How does a protein hold on to a surface where charged, polar and oily groups lie side by side? The site considered here, on the UPF0102 protein CQA42_01165 from Campylobacterales, spans a helix and neighbouring strands. A binder must cover its hydrocarbon while giving partners to the polar groups it takes away from water.

Target sequence: MKNNKLSSRQKGNIAENRAKEYLLDNGFEIITSNYYTPYGEIDIIATKDNIYHFIEVKSGDKIEPLLNITQKKLERIYKSIDIYLSKNNIDVIYSVDVIRICRDKIDFFSNVSYG

Starting nanobody (VHH): EVQLVESGGGLVQPGGSLRLSCAASGRTFGIRGMAWFRQAPGQEREFVAGISVSDGSTLYADSVRGRFTNSRDNSKNTLYLQMNSLRAEDTAVYYCAASFVLAPDTLDREDVYSYWGQGTLVTVSS

Predicted structure:
């Protein structure tokens, strides 16, 4: 009997790898990934056309978990972005994006930021 | 996708030398970092040496600094690990890994590497 179940960590790694490939194919440069702060993690930080993109990667096997980000989660994301921008002395336009991966489908939702 | 194939492993006496190679093929243009990791039986995989594609900067684990040299042939997309003064504790399966991430301070972070080779066994034994 085969035991072929992937751990949550392995599933997350596969999704993040697919997201990185998608970004490269669409002209992004990946600056860093898995950027940890006291407020949480930013999955991917990338640039394209002088715009910084702070990207959350979401994956699922069935129902599409769309742009369902709680107000508290979004606030923590902004705090993490502020830390990154401050440490790197960056004062530019940025976007908060979501890449959603469900089986063979990859969707890119740009500029879901709290304005 | 990137394919990584390691070679050069084998049996060597303590104090000896080996040179490992890792050939990268596929979408190699996007590679920004490459590294060697190793795993001994019963242990977690650990970082050995990394190199940034953009500026050639290198990072070494303290346990191999001064004994191992990591280098890359840009024209052939091949990563090399020259291992000198080998010790019994260097016995492990050595893995090549490649990353799309530009930041060089991530070279020793296992979680940024998207592609991994199958590994090559190095045994240091008298």
């Amino acid at each position: 009997m085969k035991n072929n179940k992937l751990s949550s960590r392995q599933k997350g790694n596969i999704a993040e790898n697919r997201a990185k490939e998608y970004l490269l194919d669409n002209g992004f440069e990946i600056i860093t990934s898995n950027y940890y702060t006291p407020y949480g993690e930013i999955d991917i930080i990338a640039t394209k056309d002088n715009i910084y993109h702070f990207i959350e990667v979401k994956s699922g096997d069935k129902i599409e978990p769309l742009l369902n980000i709680t107000q508290k989660k979004l606030e923590r994301i902004y705090k993490s972005i502020d830390i990154y921008l401050s440490k790197n002395n960056i004062d530019v336009i940025y976007s908060v994006d979501v890449i959603r991966i469900c089986r063979d489908k990859i969707d890119f939702f740009s500029n879901v930021s709290y304005g | 996708e990137v394919q990584l194939v390691e070679s050069g492993g084998g049996l060597v006496q303590p104090g000896g030398s080996l040179r490992l190679s890792c050939a990268a093929s596929g979408r190699t243009f996007g590679i920004r970092g490459m590294a060697w990791f190793r795993q001994a039986p019963g242990q977690e995989r650990e970082f050995v040496a990394g190199i940034s594609v953009s500026d050639g900067s290198t990072l070494y684990a303290d346990s191999v600094r001064g004994r191992f040299t990591n280098s890359r042939d840009n024209s052939k997309n091949t990563l090399y690990l020259q291992m000198n003064s080998l010790r019994a504790e260097d016995t492990a399966v050595y893995y090549c890994a490649a990353s799309f991430v530009l930041a060089p301070d991530t070279l020793d972070r296992e979680d940024v590497y998207s592609y991994w080779g199958q590994g090559t066994l190095v045994t240091v034994s008298s």

All structures and binding outcomes here come from computational prediction, not from measurement. Numbering runs sequentially along each chain rather than following an antibody scheme. Every substitution is in the binder, and each variant is made from and compared with the template, the best design so far.

In the starting design, Tyr115 of the CDR3 loop hydrogen-bonds to Glu21 on the target's helix. What does Tyr115→Phe do?

Prediction: The modelled interaction gets much weaker, and no reliable pose emerges. Phenylalanine keeps the ring but lacks the hydroxyl, suggesting that the bond to the target's carboxylate matters.

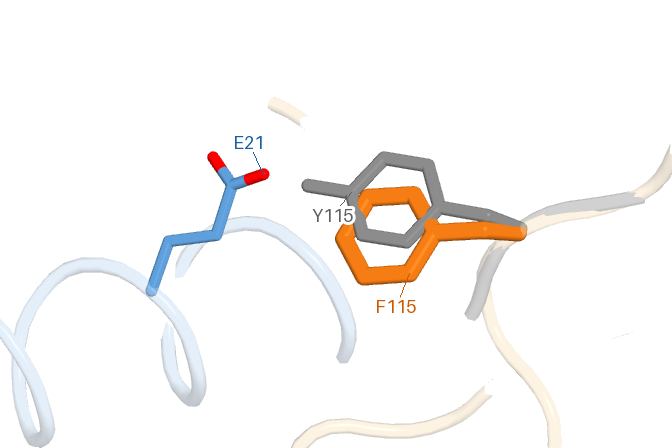
Tyr115→Phe overlaid near target Glu21, with the old side chain gray, the new one orange and target residues blue. Only one of the repeated predictions is pictured each time, with dashes for its possible hydrogen bonds; the description keeps to bonds found in a majority of the models.

Phe100, also in CDR3, rests against target Lys20, Glu21 and Leu24. How does Phe100→Ile fare together with Tyr115→Phe?

Prediction: The pair scores far below the template, with no dependable placement. Tyr115→Phe does that alone, so the isoleucine cannot be judged separately.

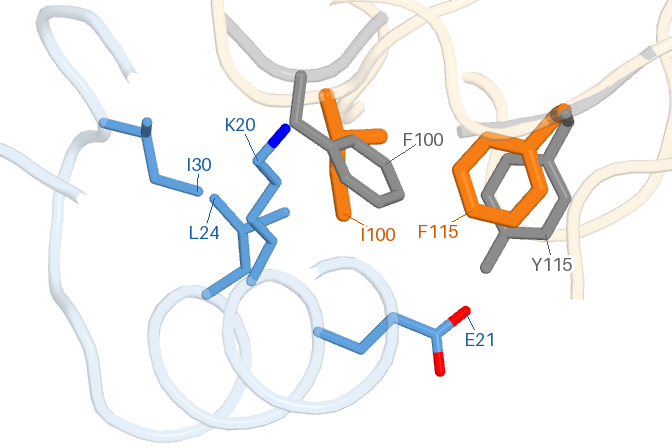
Phe100→Ile and Tyr115→Phe overlaid near target Lys20, Glu21, Leu24 and Ile30.

Ala103 in CDR3 forms a backbone-to-backbone hydrogen bond with Ile31 on a target strand. What follows from Ala103→Asp?

Prediction: Predicted affinity increases, and this variant becomes the template. The backbone bond persists and no new contact appears, so the contacts leave the gain unexplained. Aspartate may help the loop hold its shape.

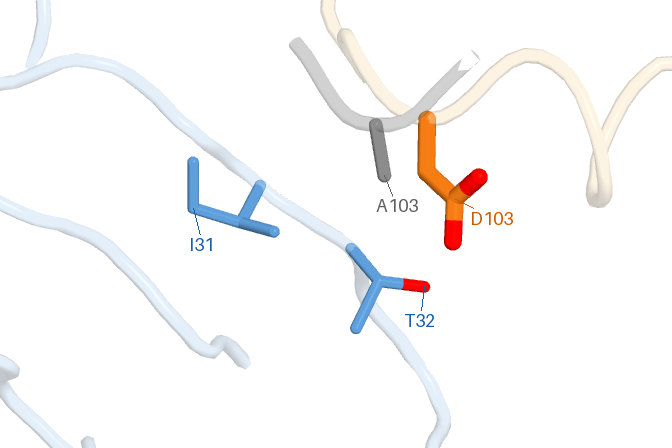
Ala103→Asp beside target Ile31 and Thr32.

Val112 in CDR3 only grazes target Lys20 and Ser33. What is the effect of the longer side chain in Val112→Leu?

Prediction: The predicted effect is strongly negative, and the model cannot settle on a complex. Valine's light contacts do not account for this; perhaps its compact shape supports the loop.

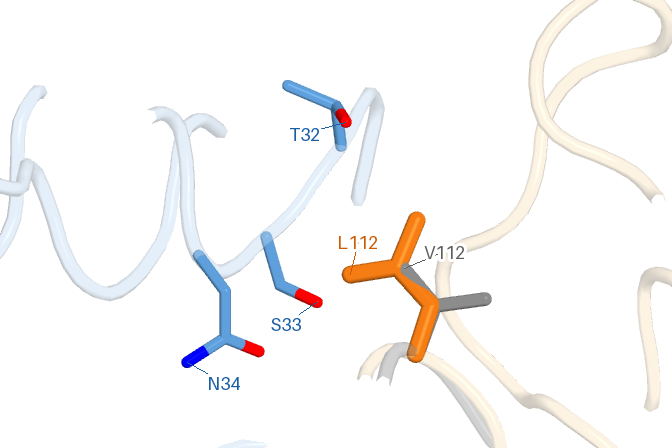
Val112→Leu overlaid near target Thr32, Ser33 and Asn34.

Arg27, in the CDR1 loop, lies against target Glu21 and forms a salt bridge with target Asp25. How does Arg27→Leu compare?

Prediction: It comes out far behind in the prediction, without a trustworthy pose. Leucine offers hydrocarbon but no charge, and this acidic stretch of helix probably needs a positive partner.

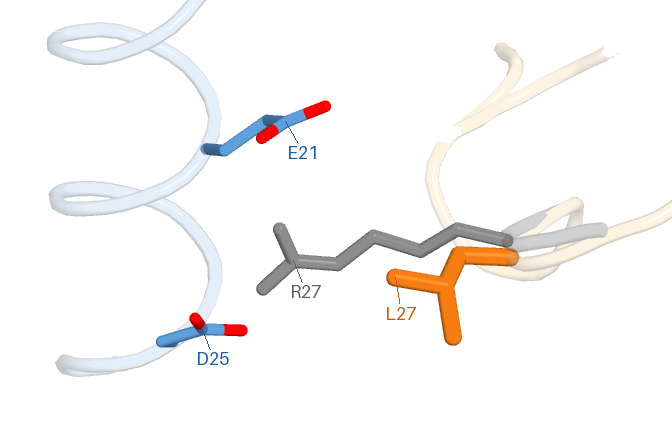
Arg27→Leu overlaid near target Glu21 and Asp25.

What happens when Val112, still brushing target Lys20 and Ser33, shrinks through Val112→Ala?

Prediction: Predicted affinity decreases, though less than with leucine. Alanine keeps the same faint contacts, so the cost may lie in poorer packing within the binder's loop.

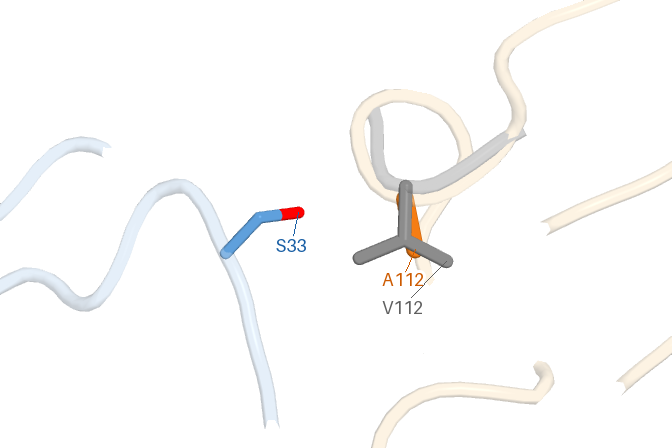
Val112→Ala beside target Ser33.

Gly30 in CDR1 just reaches target Leu24, while Ser114 in CDR3 hydrogen-bonds to target Asn17 through both backbone and side chain. What comes of Gly30→Ser with Ser114→Gly?

Prediction: The modelled interaction gets stronger, and both substitutions enter the template. Ser30 still only skims Leu24, and Gly114 keeps the backbone bond. The binder's Tyr115 now rests on Asn17, while its Phe100 leaves Lys20. Glycine may let the loop sit closer to the helix, but neither substitution can be credited alone.

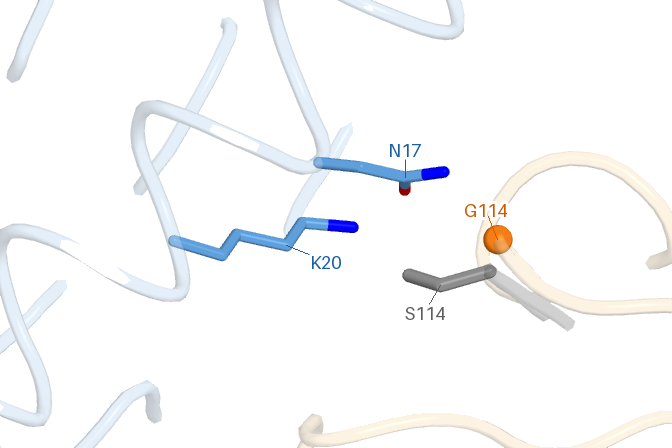
Ser114→Gly beside target Asn17 and Lys20.

In CDR3, Leu102 covers target Glu29, Ile30 and Ile31 and bonds backbone to backbone with Ile30. Asp103 bonds likewise with Ile31. Arg109 leans on target Asn34 and hydrogen-bonds to the backbone of target Ser33 and Asn34. How do Leu102→Ile, Asp103→Tyr and Arg109→Tyr fare together?

Prediction: The variant scores far below the template and yields no credible pose. Losing arginine's hydrogen bonds or crowding position 103 could be responsible, but the effects cannot be separated.

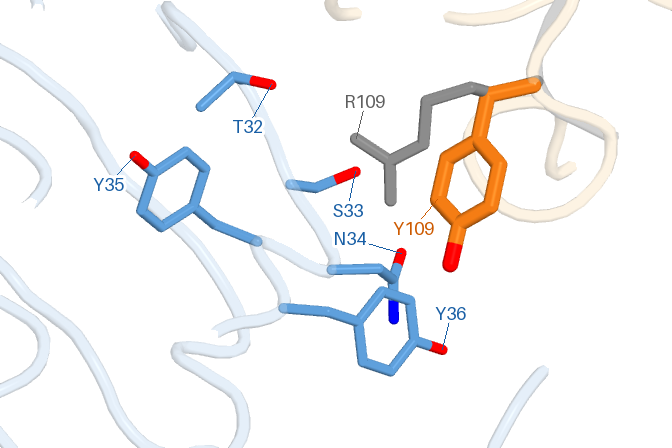
Arg109→Tyr overlaid near target Ser33, Asn34, Tyr35 and Tyr36.

Val112 now lightly touches target Lys20, Ser33 and Asn34. What does a flexible side chain, Val112→Met, do here?

Prediction: Predicted affinity decreases sharply, and the binder's placement becomes uncertain. With leucine and alanine also behind, the position seems to need something close to valine's size and shape.

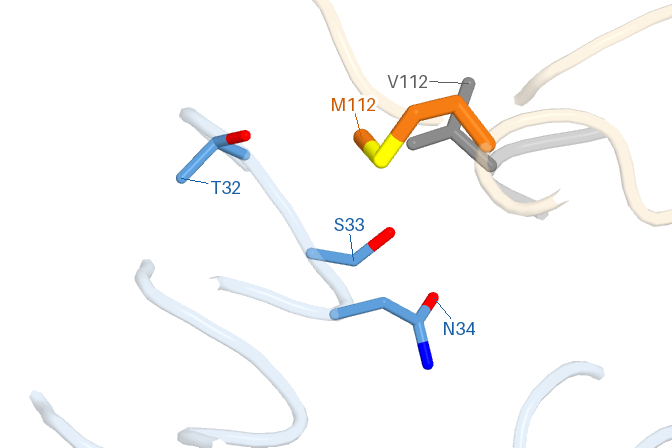
Val112→Met overlaid near target Thr32, Ser33 and Asn34.

Gly114 meets target Asn17 through a backbone hydrogen bond. How does the design respond to Gly114→Gln?

Prediction: The modelled interaction gets much weaker. Glutamine keeps the bond and presses against target Asn17 and Lys20, but the binder's Tyr115 loses its packing on Asn17, and its Arg27 that on Glu21. The added bulk seems to displace more useful contacts.

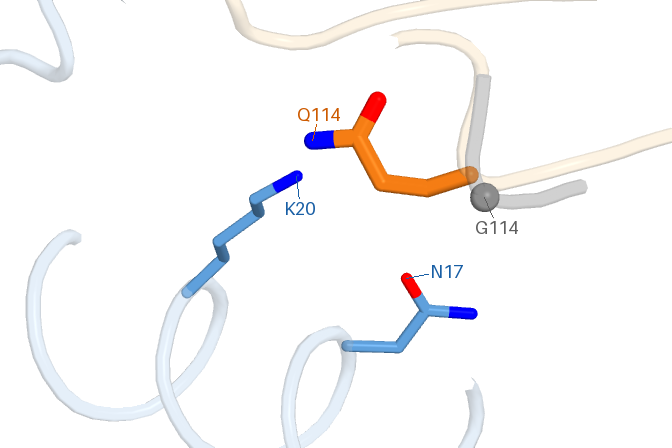
Gly114→Gln beside target Asn17 and Lys20.

Phe100 sits on target Glu21 and Leu24, and Leu102 lies along target residues 29 to 31. Asp111, also in CDR3, touches target Asn34 and hydrogen-bonds to target Tyr36. What results from Phe100→Tyr, Leu102→Ile and Asp111→Met?

Prediction: The combination comes out ahead in the prediction and becomes the template. Tyr100 keeps the ring's packing and adds a hydrogen bond to Glu21. Ile102 preserves leucine's contacts, Met111 stays on Asn34 but gives up Tyr36, and the binder's Arg27 now also reaches Leu24. The new hydroxyl is a plausible contributor, though its effect is not isolated. Evidently isoleucine at 102 can be accommodated.

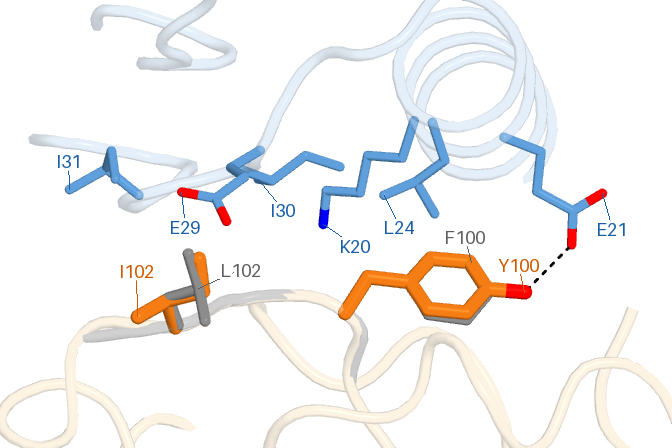
Leu102→Ile and Phe100→Tyr beside target Glu21, Leu24, Glu29, Ile30 and Ile31.

Asp103 still pairs its backbone with that of target Ile31. What does Asp103→Glu, the same charge on a longer arm, bring?

Prediction: The predicted effect is large and negative, with no convincing pose. Charge alone therefore seems not to explain aspartate's advantage; a short side chain may be needed beside the strand.

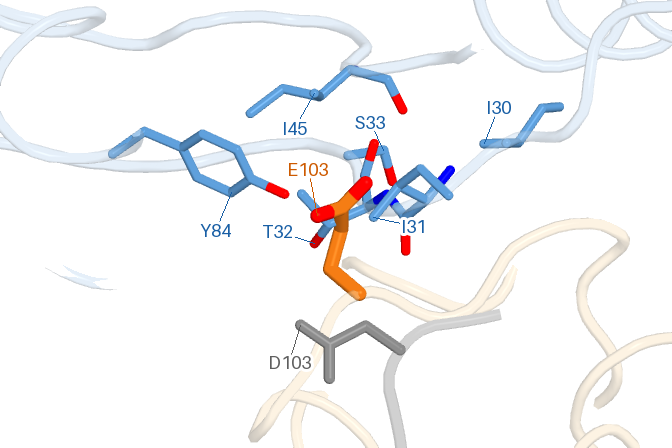
Asp103→Glu overlaid near target Ile30, Ile31, Thr32 and Ser33.

Tyr115 lies on target Asn17 and hydrogen-bonds to target Glu21. How does a positive charge fare here, with Tyr115→Lys?

Prediction: It scores far below the template. The binder adopts a different pose, in which lysine touches Glu21 and forms a salt bridge with target Asp25. That bridge apparently cannot replace a ring and hydroxyl in their original place.

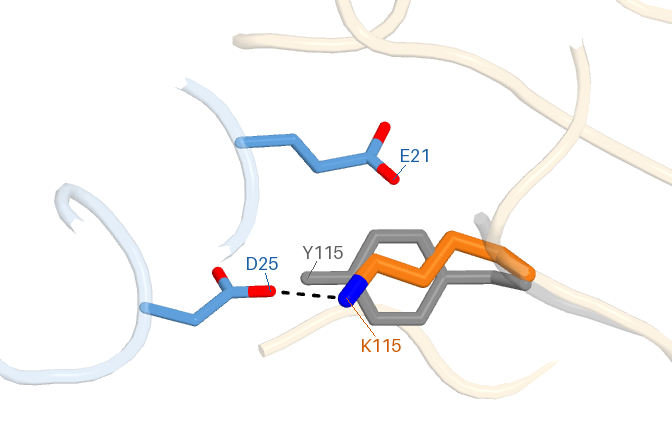
Tyr115→Lys in an overlay with target Glu21 and Asp25.

Gly114 and Tyr115 together engage target Asn17 and Glu21. What happens with Gly114→Thr and Tyr115→Glu?

Prediction: Predicted affinity decreases greatly. The binder sits differently, with Thr114 against target Ser86 and Glu115 making no lasting contact. Bulk at 114 and repulsion between Glu115 and target Glu21 could each disfavor the original arrangement.

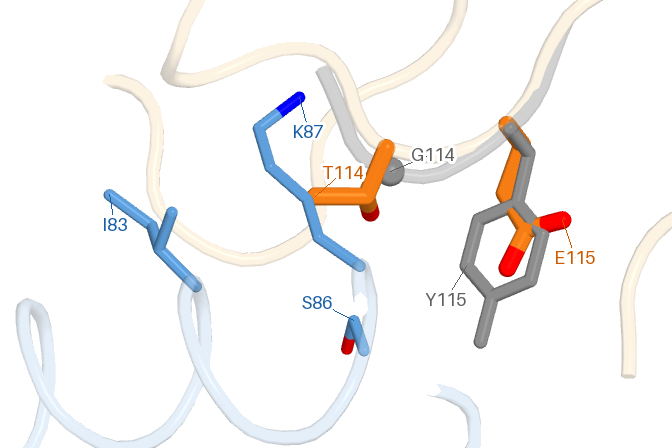
Gly114→Thr and Tyr115→Glu in an overlay with target Ile83, Ser86 and Lys87.

Arg27 lies across target Glu21 and Leu24 and pairs with target Asp25, while Gly114 bonds to target Asn17. How do Arg27→Asn and Gly114→Leu compare?

Prediction: The variant comes out far behind in the prediction, with no reliable complex. It removes the charge at 27 and enlarges 114, each a kind of change already costly alone, so either could be the cause.

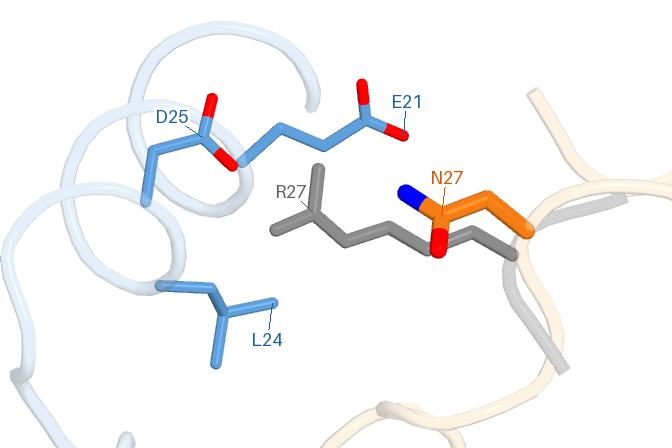
Arg27→Asn overlaid near target Glu21, Leu24 and Asp25.

Val101 in CDR3 rests on Thr32 of the target's strand. What follows from Val101→Met?

Prediction: The modelled interaction gets much weaker. The pose changes, and methionine lands on target Asn17 and Lys20 instead. Valine's short, branched side chain probably suits both the space beside Thr32 and an extended backbone.

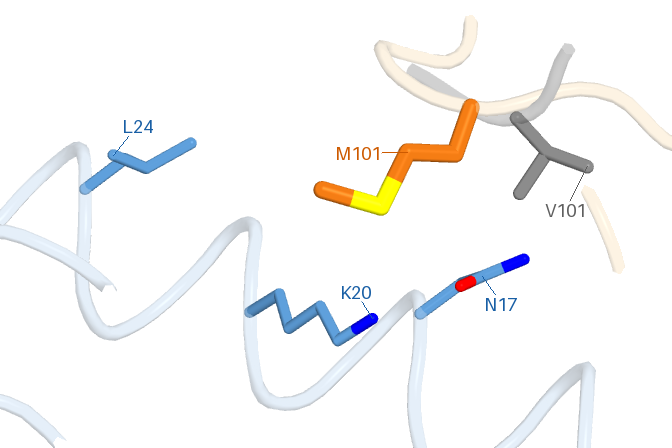
Val101→Met in an overlay with target Asn17, Lys20 and Leu24.

Arg27 pairs with target Asp25, Val101 touches target Thr32, and Ile102 follows target residues 29 to 31. What do Arg27→Tyr, Val101→Thr and Ile102→Trp do together?

Prediction: The predicted effect is strongly negative, and no dependable pose is found. The variant gives up a salt bridge, makes a hydrophobic contact polar and adds a large ring, so the blame cannot be assigned.

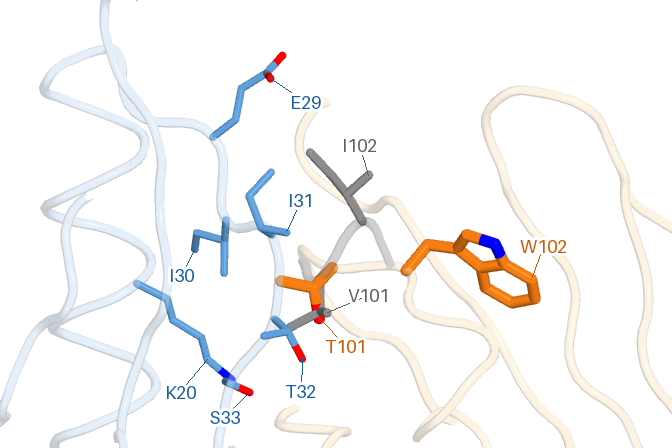
Val101→Thr and Ile102→Trp overlaid near target Glu29, Ile30, Ile31 and Thr32.

Ile102 packs against target Glu29, Ile30 and Ile31, with a backbone bond to Ile30. How does Ile102→Phe fare alone?

Prediction: It scores far below the template, and its placement is uncertain. Leucine and isoleucine both fit here, so a broad, rigid ring may keep the two backbones from pairing.

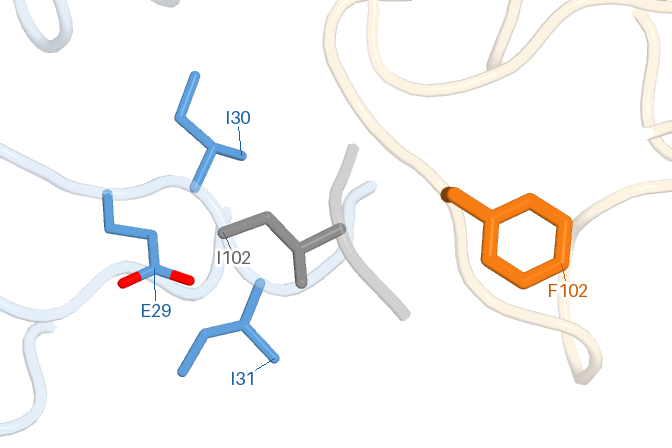
Ile102→Phe beside target Glu29, Ile30 and Ile31.

The best design overall carries Gly30→Ser, Phe100→Tyr, Leu102→Ile, Ala103→Asp, Asp111→Met and Ser114→Gly. Its predicted binding is much stronger than that of the starting design, and its interface is modelled with confidence.

Final sequence: EVQLVESGGGLVQPGGSLRLSCAASGRTFSIRGMAWFRQAPGQEREFVAGISVSDGSTLYADSVRGRFTNSRDNSKNTLYLQMNSLRAEDTAVYYCAASYVIDPDTLDREMVYGYWGQGTLVTVSS

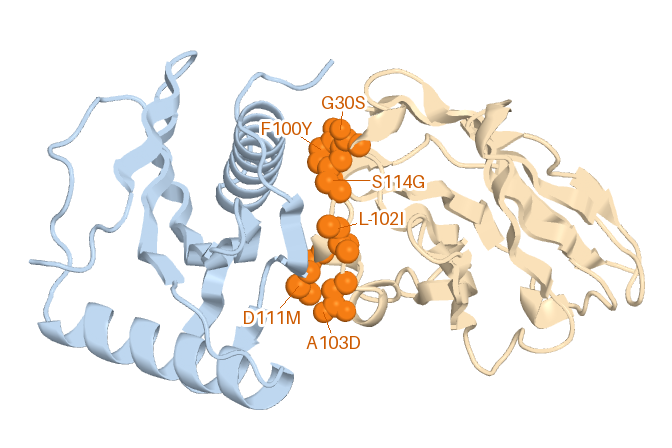
The whole final complex, with the target pale blue, the binder pale orange and side chains that differ from the start as orange spheres.

What, then, does this target want from a binder? Along its helix, the predictions favor partners for the acidic residues. Arginine at binder position 27 pairs with target Asp25, while tyrosines at 100 and 115 combine ring packing with hydrogen bonds to target Glu21, which also bonds to the backbone of the binder's Glu1. A very small residue at 114, glycine in the best design, offers its backbone to target Asn17.

Along the strand, the predictions favor backbone pairing with target Ile30 and Ile31, supported by compact binder side chains: valine at 101, isoleucine or leucine at 102 and aspartate at 103. The binder's Arg109 and Met111 engage the target around Asn34, though neither is tested alone, and valine is preferred at 112 despite its slight contact.

The predictions argue against removing the charge at 27 or the hydroxyl at 115, resizing 112, putting a ring at 102, and placing long side chains at 101, 103 or 114.